Interviewer: The target is a glutaredoxin family protein from a Spirochaetota bacterium: MIENITFTYRDGSHDAGNVTVYALSTCGHCKRALNFLDSNSVKYRFVYVDLLPSEEKNKLKDYLVQKSNMYVAFPFLVIDDNTFFTGFIEEEWRRMLKLEK

The starting nanobody, numbered sequentially along its chain, is: QVQLQESGGGLEQAGDSLRLSCAASGLISDDTRDGWFRQAPGKEREFVAYIRLSDGSTYYTNSVKGRFTISRDNAKNTVYLQMNSLKPEDTAVYYCARLVIIRYRGGGLAQRYWGQGTQVTVSS

Folding the sequences together gives this model.
Amino acid sequence: MIENITFTYRDGSHDAGNVTVYALSTCGHCKRALNFLDSNSVKYRFVYVDLLPSEEKNKLKDYLVQKSNMYVAFPFLVIDDNTFFTGFIEEEWRRMLKLEK
Amino acid sequence: QVQLQESGGGLEQAGDSLRLSCAASGLISDDTRDGWFRQAPGKEREFVAYIRLSDGSTYYTNSVKGRFTISRDNAKNTVYLQMNSLKPEDTAVYYCARLVIIRYRGGGLAQRYWGQGTQVTVSS
């Protein structure tokens, strides 16, 4: 459980479920992913993992690996705790978020 | 699309055995894992066991090691959980689950699918 993490919430008219993005504040691909979500009016939340205290960062990484069984790299997309995607590939994010081409 | 249907739950006495079945069909990948989770009243759903479809390797949570065995009949597309030496602490709704993992250059997808659940009750 990641109950102690403070997320930044971005409102939007496109509701694709509980959309969470784990990002790094210095990562270009992460900036591109967040801009993509904003440009498509997706409702989501995010956190900059590199800005968390070390203990909480480590707990979060372990949690994400446990849930997804994947190596955690950023940006890391989670939808409804059932869909996990590492990296930003626009076509794949569109499909998972049910966005029009 | 993935379809998962559990069966075999019921009421048992401590020390008894029970076998759960899950008919599992639909989407698979090179790295797909079928398995079981359980949810006791008032608790979060927890991992029990999985079997990797590609090579049959298995993994168990510590509390069930030595008592539970996961297996798969590939011809019937069915995953089994043999539960021996049942304890009251094993009382829960047991969910069949499939985790489909697809790796891309530069990324990866993991998608989890759930069955409806089957109740297992172990009385002392």

Designer: Every structure and binding outcome here is predicted by computation rather than measured.

Interviewer: Binder Q111, in the CDR3 loop, rests against target T83 and hydrogen-bonds to it and to the backbone of target N82. Could Q111E cost the binder some of its grip?

Designer: Yes, the predicted grip loosens. Glutamate still touches T83, but both hydrogen bonds disappear, probably because it lacks glutamine's ability to donate them. The starting design remains the incumbent, the best so far.

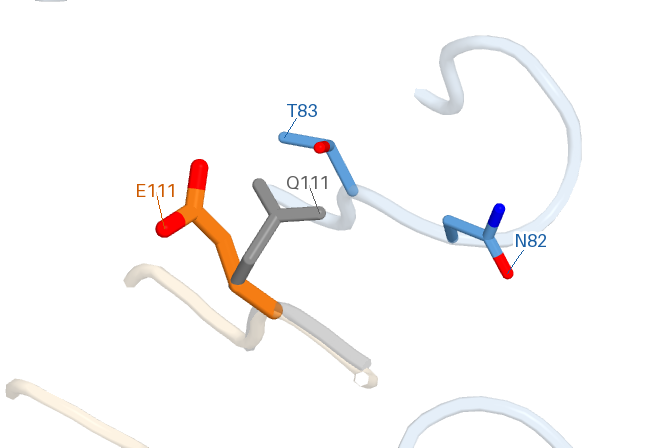
Binder mutation Q111E, with the old side chain gray, the new one orange, and target N82 and T83 blue. In every panel, a dashed line is a polar contact in that particular model; only those that persist from model to model count as bonds in the text.

Interviewer: Binder G108, also in CDR3, shares a backbone hydrogen bond with target T86. Suppose someone swaps in G108L. Is that an upgrade for binding?

Designer: No, a predicted downgrade. The mutant has no reliable placement on the target, so the cause is uncertain; leucine's shape may fit poorly beside that backbone pairing.

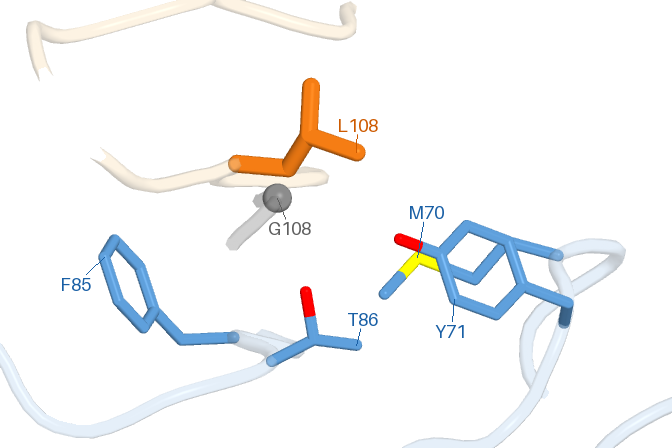
Binder mutation G108L with target M70, Y71, F85 and T86.

Interviewer: Next along the binder's loop, L109 lies against target F85. What does L109V do to affinity?

Designer: It lowers predicted affinity sharply, and no convincing bound arrangement emerges. Valine is shorter and branches close to the backbone, so it may fail to reach the aromatic ring.

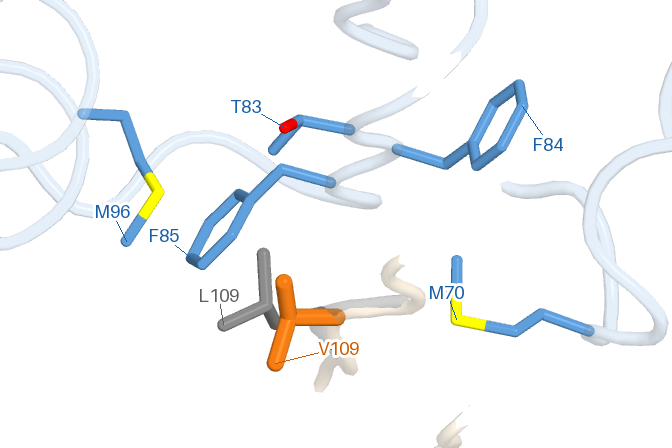
Binder mutation L109V with target T83, F85 and M96.

Interviewer: Binder Y104, in CDR3, contacts target F85, I89 and E92, with a hydrogen bond to E92. Could Y104K weaken the binder's hold?

Designer: No, the modelled hold stays about as before, and the incumbent stands. Lysine forms a salt bridge with E92, but gives up F85 and I89 and sits near the target's positively charged R95. Those effects plausibly cancel.

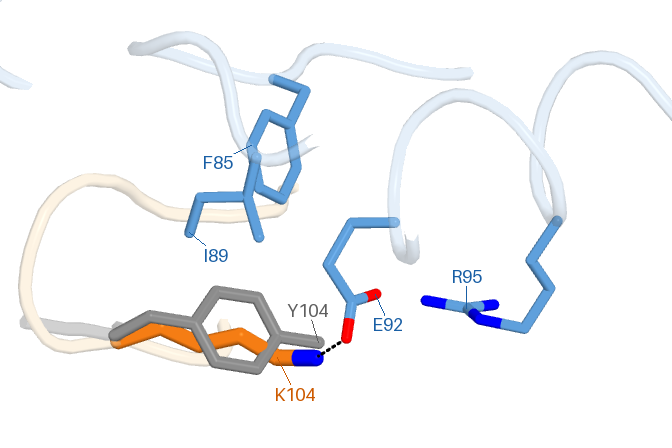
Binder mutation Y104K with target F85, I89, E92 and R95.

Interviewer: Suppose L109T replaces the binder leucine that touches target F85. Would binding improve?

Designer: No, it is predicted to suffer badly. The complex is too uncertain to read contacts from, but threonine has valine's short, branched shape plus a polar hydroxyl, probably a poor match for a phenyl ring.

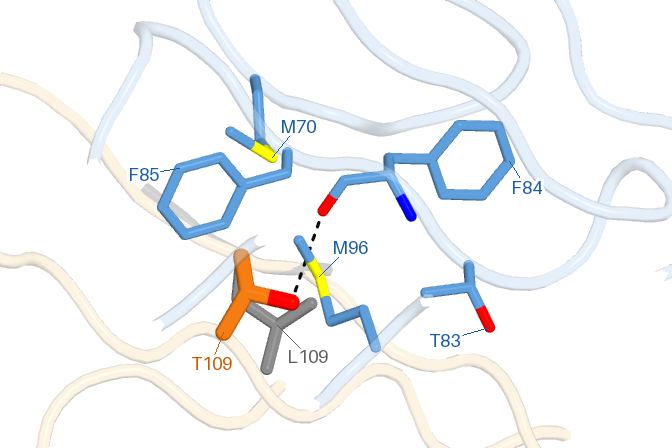
Binder mutation L109T with target T83, F85 and M96.

Interviewer: Binder G106, in CDR3, only grazes target T86 and G87. How does G106S affect affinity?

Designer: Computed affinity holds steady, so glycine stays. Serine just brushes target T86 and I89, apparently adding too little contact to matter.

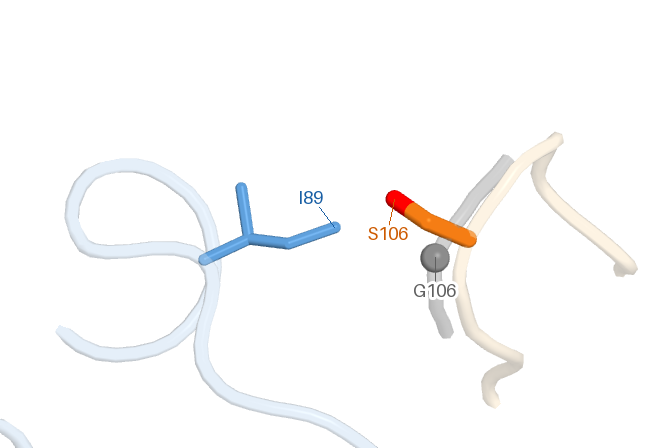
Binder mutation G106S with target I89.

Interviewer: Binder A110, in CDR3, nestles against target S68, M70 and F84, and its backbone hydrogen-bonds to that of F84. Could A110R loosen the grip?

Designer: Yes, the predicted grip loosens greatly, and the mutant finds no dependable binding position. The likely reason is that a space suited to a methyl group cannot comfortably take a long, charged side chain.

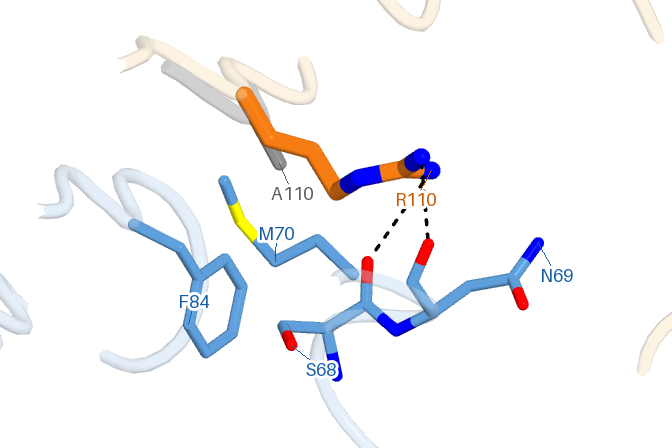
Binder mutation A110R with target S68, N69, M70 and F84.

Interviewer: Say L109Y puts an aromatic ring where the binder's leucine meets target F85. Is that a step up?

Designer: No, a step down in predicted binding. Tyrosine reaches target T83 and M96 as well as F85, so the contacts alone don't explain it. Its hydroxyl may be costly to bury on this largely nonpolar patch.

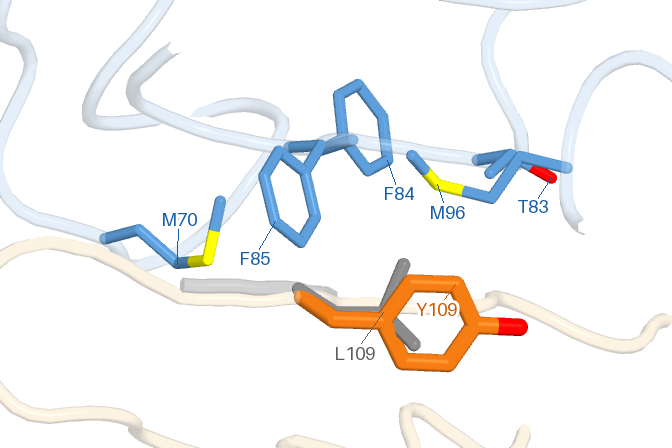
Binder mutation L109Y with target T83, F85 and M96.

Interviewer: Binder Y104 touches target F85 and I89 and hydrogen-bonds to target E92. What does Y104L do to affinity?

Designer: It raises predicted affinity, and this mutant becomes the incumbent. Leucine keeps contact with all of those residues without the hydrogen bond. That suggests nonpolar fit matters more here than a polar link, for which water competes.

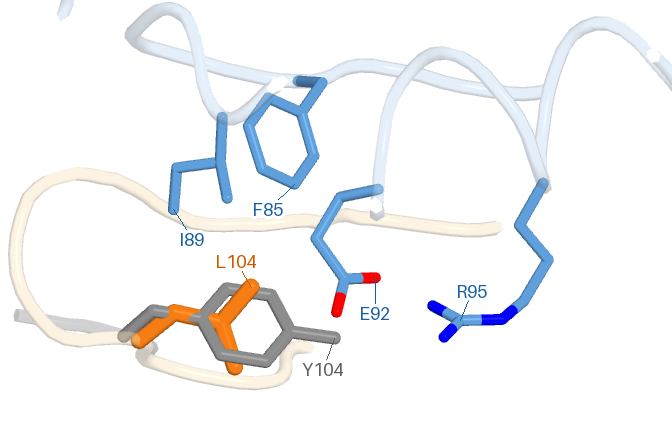
Binder mutation Y104L with target F85, I89, E92 and R95.

Interviewer: With Y104L carried forward, could L109K, replacing the binder leucine beside target F85, cost some grip?

Designer: Yes, the computed grip weakens. Lysine still lies against F85 and adds a salt bridge to target E92, but it also approaches target R95. Repulsion between those positive charges, and the cost of shedding water, may outweigh the bridge.

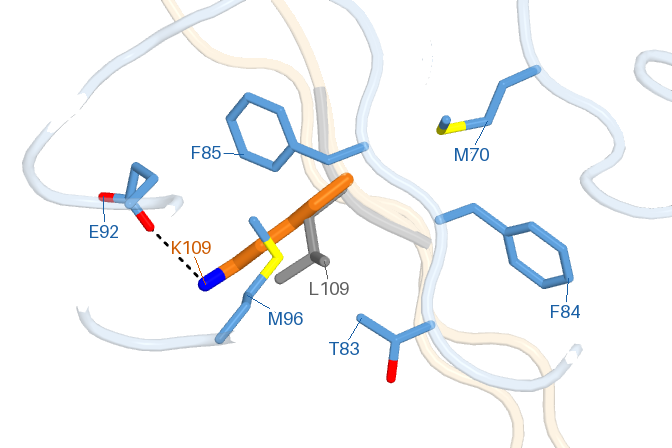
Binder mutation L109K with target F85, E92 and M96.

Interviewer: Suppose L109Y goes into this incumbent, again changing the binder's contact with target F85. Is it an upgrade alongside Y104L?

Designer: No, a large predicted downgrade, this time without a trustworthy bound structure. Binder positions 104 and 109 both touch F85, so changing one may alter what the other tolerates.

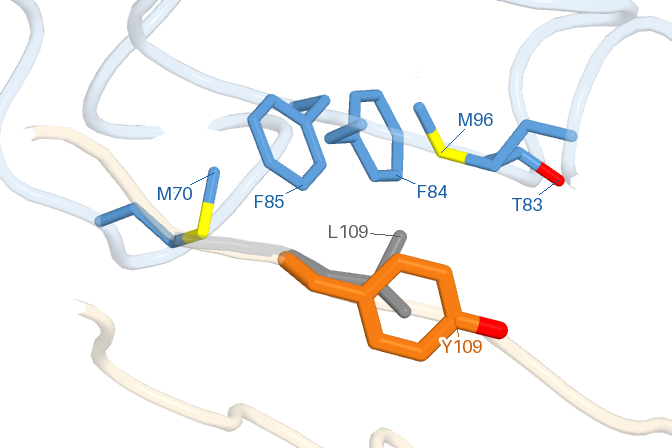
Binder mutation L109Y with target M70, T83, F84, F85 and M96.

Interviewer: Binder G108 has its backbone hydrogen bond to target T86. What happens to affinity with G108T?

Designer: Predicted affinity rises, and G108T joins Y104L in the incumbent. Threonine keeps that bond, adds another to T86 and leans on target M70. Elsewhere, binder R33 in CDR1 gains a hydrogen bond to the backbone of target N69, and binder framework residue E44 gains one to target Y63. A compact side chain seems to fit where the longer leucine may not.

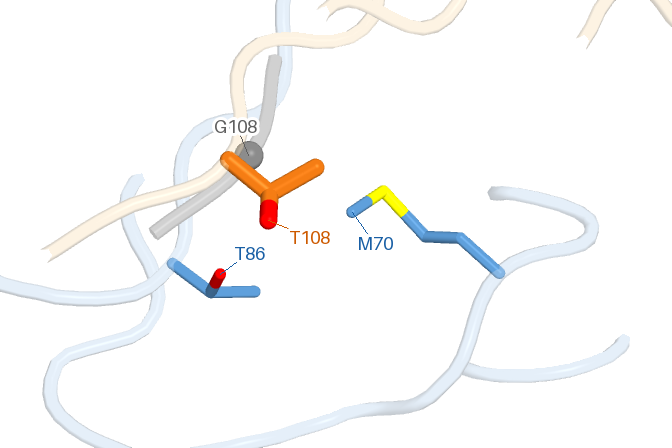
Binder mutation G108T with target M70 and T86.

Interviewer: Binder G106 now skims target T86, G87, F88 and I89. Could G106A cost the binder some hold?

Designer: Yes, a great deal of its predicted hold. Alanine settles against I89, while the hydrogen bond from binder E44 to target Y63 is lost. The local contacts don't explain so large a drop. Since serine is tolerated in the starting design, the loop may have less room to adjust in this incumbent.

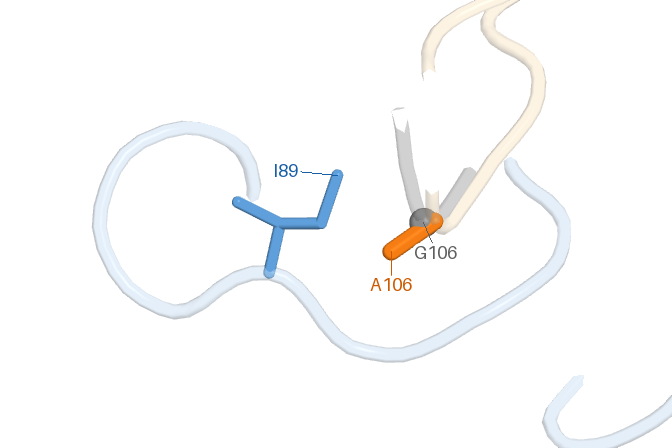
Binder mutation G106A with target I89.

Interviewer: Its CDR3 neighbour G107 makes only glancing contact with target F85, T86, G87 and I89. Would swapping in G107A be an upgrade?

Designer: No, predicted binding falls steeply, with no credible complex to inspect. The loop may need a backbone bend that glycine adopts easily, or there may be no space for a methyl group.

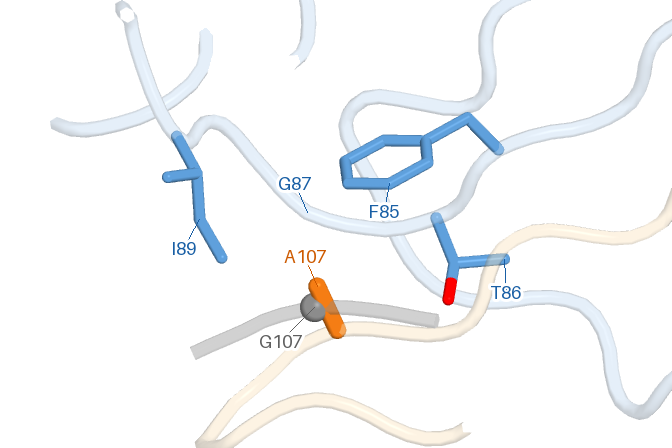
Binder mutation G107A with target F85, T86, G87 and I89.

Interviewer: In the incumbent, binder L109 touches target F85 and M96. What does L109F do to affinity?

Designer: It raises modelled affinity, so L109F is kept. Phenylalanine covers target T83, F85 and M96, and binder framework residue F37 gains contact with target N69. The ring probably offers tyrosine's reach without a hydroxyl to bury, though the tyrosine mutants lack G108T, so the comparison is imperfect.

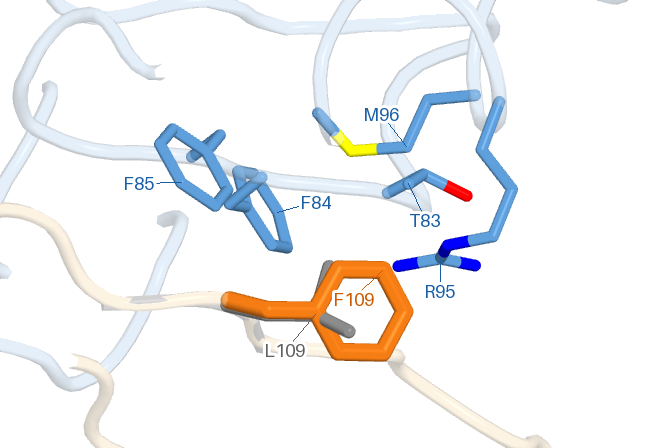
Binder mutation L109F with target T83, F85 and M96.

Interviewer: Binder A110 now sits against target M70 and F84, still paired with the F84 backbone. Could A110R cost this incumbent some grip?

Designer: Yes, the predicted grip is far weaker. Arginine preserves those local contacts, but the binder's framework loses others: F37 with target N69, E44 with target Y63, and F47 with target Q66. Accommodating its bulk may shift the whole nanobody.

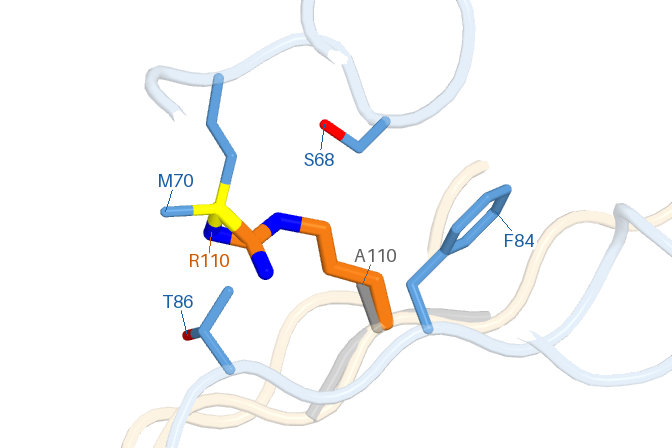
Binder mutation A110R with target S68, M70, F84 and T86.

Interviewer: Which design comes out best overall?

Designer: The one carrying Y104L, G108T and L109F, which has a confidently modelled interface and is predicted to bind far better than the start: QVQLQESGGGLEQAGDSLRLSCAASGLISDDTRDGWFRQAPGKEREFVAYIRLSDGSTYYTNSVKGRFTISRDNAKNTVYLQMNSLKPEDTAVYYCARLVIIRLRGGTFAQRYWGQGTQVTVSS

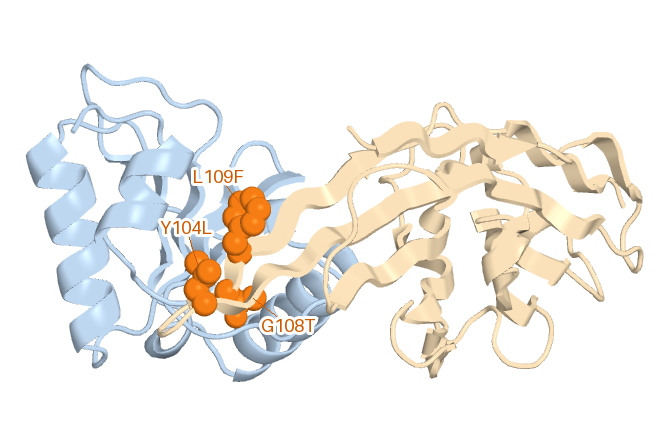
The whole final complex, with the target pale blue, the binder pale orange and the side chains that differ from the start as orange spheres.

Interviewer: What does this target want from a binder?

Designer: The predictions favor a CDR3 that runs along the target's strand, with binder positions 108, 110 and 112 making backbone hydrogen bonds to target T86, F84 and N82. Along that stretch of the binder, they favor compact threonine at 108, nonpolar phenylalanine at 109, small alanine at 110 and hydrogen-bonding glutamine at 111. Leucine at binder position 104 joins F109 in covering the patch around target F85. The binder's R33, F37, E44, F47 and Y50 add contacts with target Y63, Q66, K67 and N69, though no mutant tests them directly.

The predictions also favor keeping the binder's glycines at 106 and 107, where alanine is costly. They disfavor leucine at 108, short, charged or hydroxyl-bearing side chains at 109, arginine at 110 and glutamate at 111. Reaching for target E92 with a lysine brings no predicted gain from either 104 or 109, perhaps because target R95 lies so close.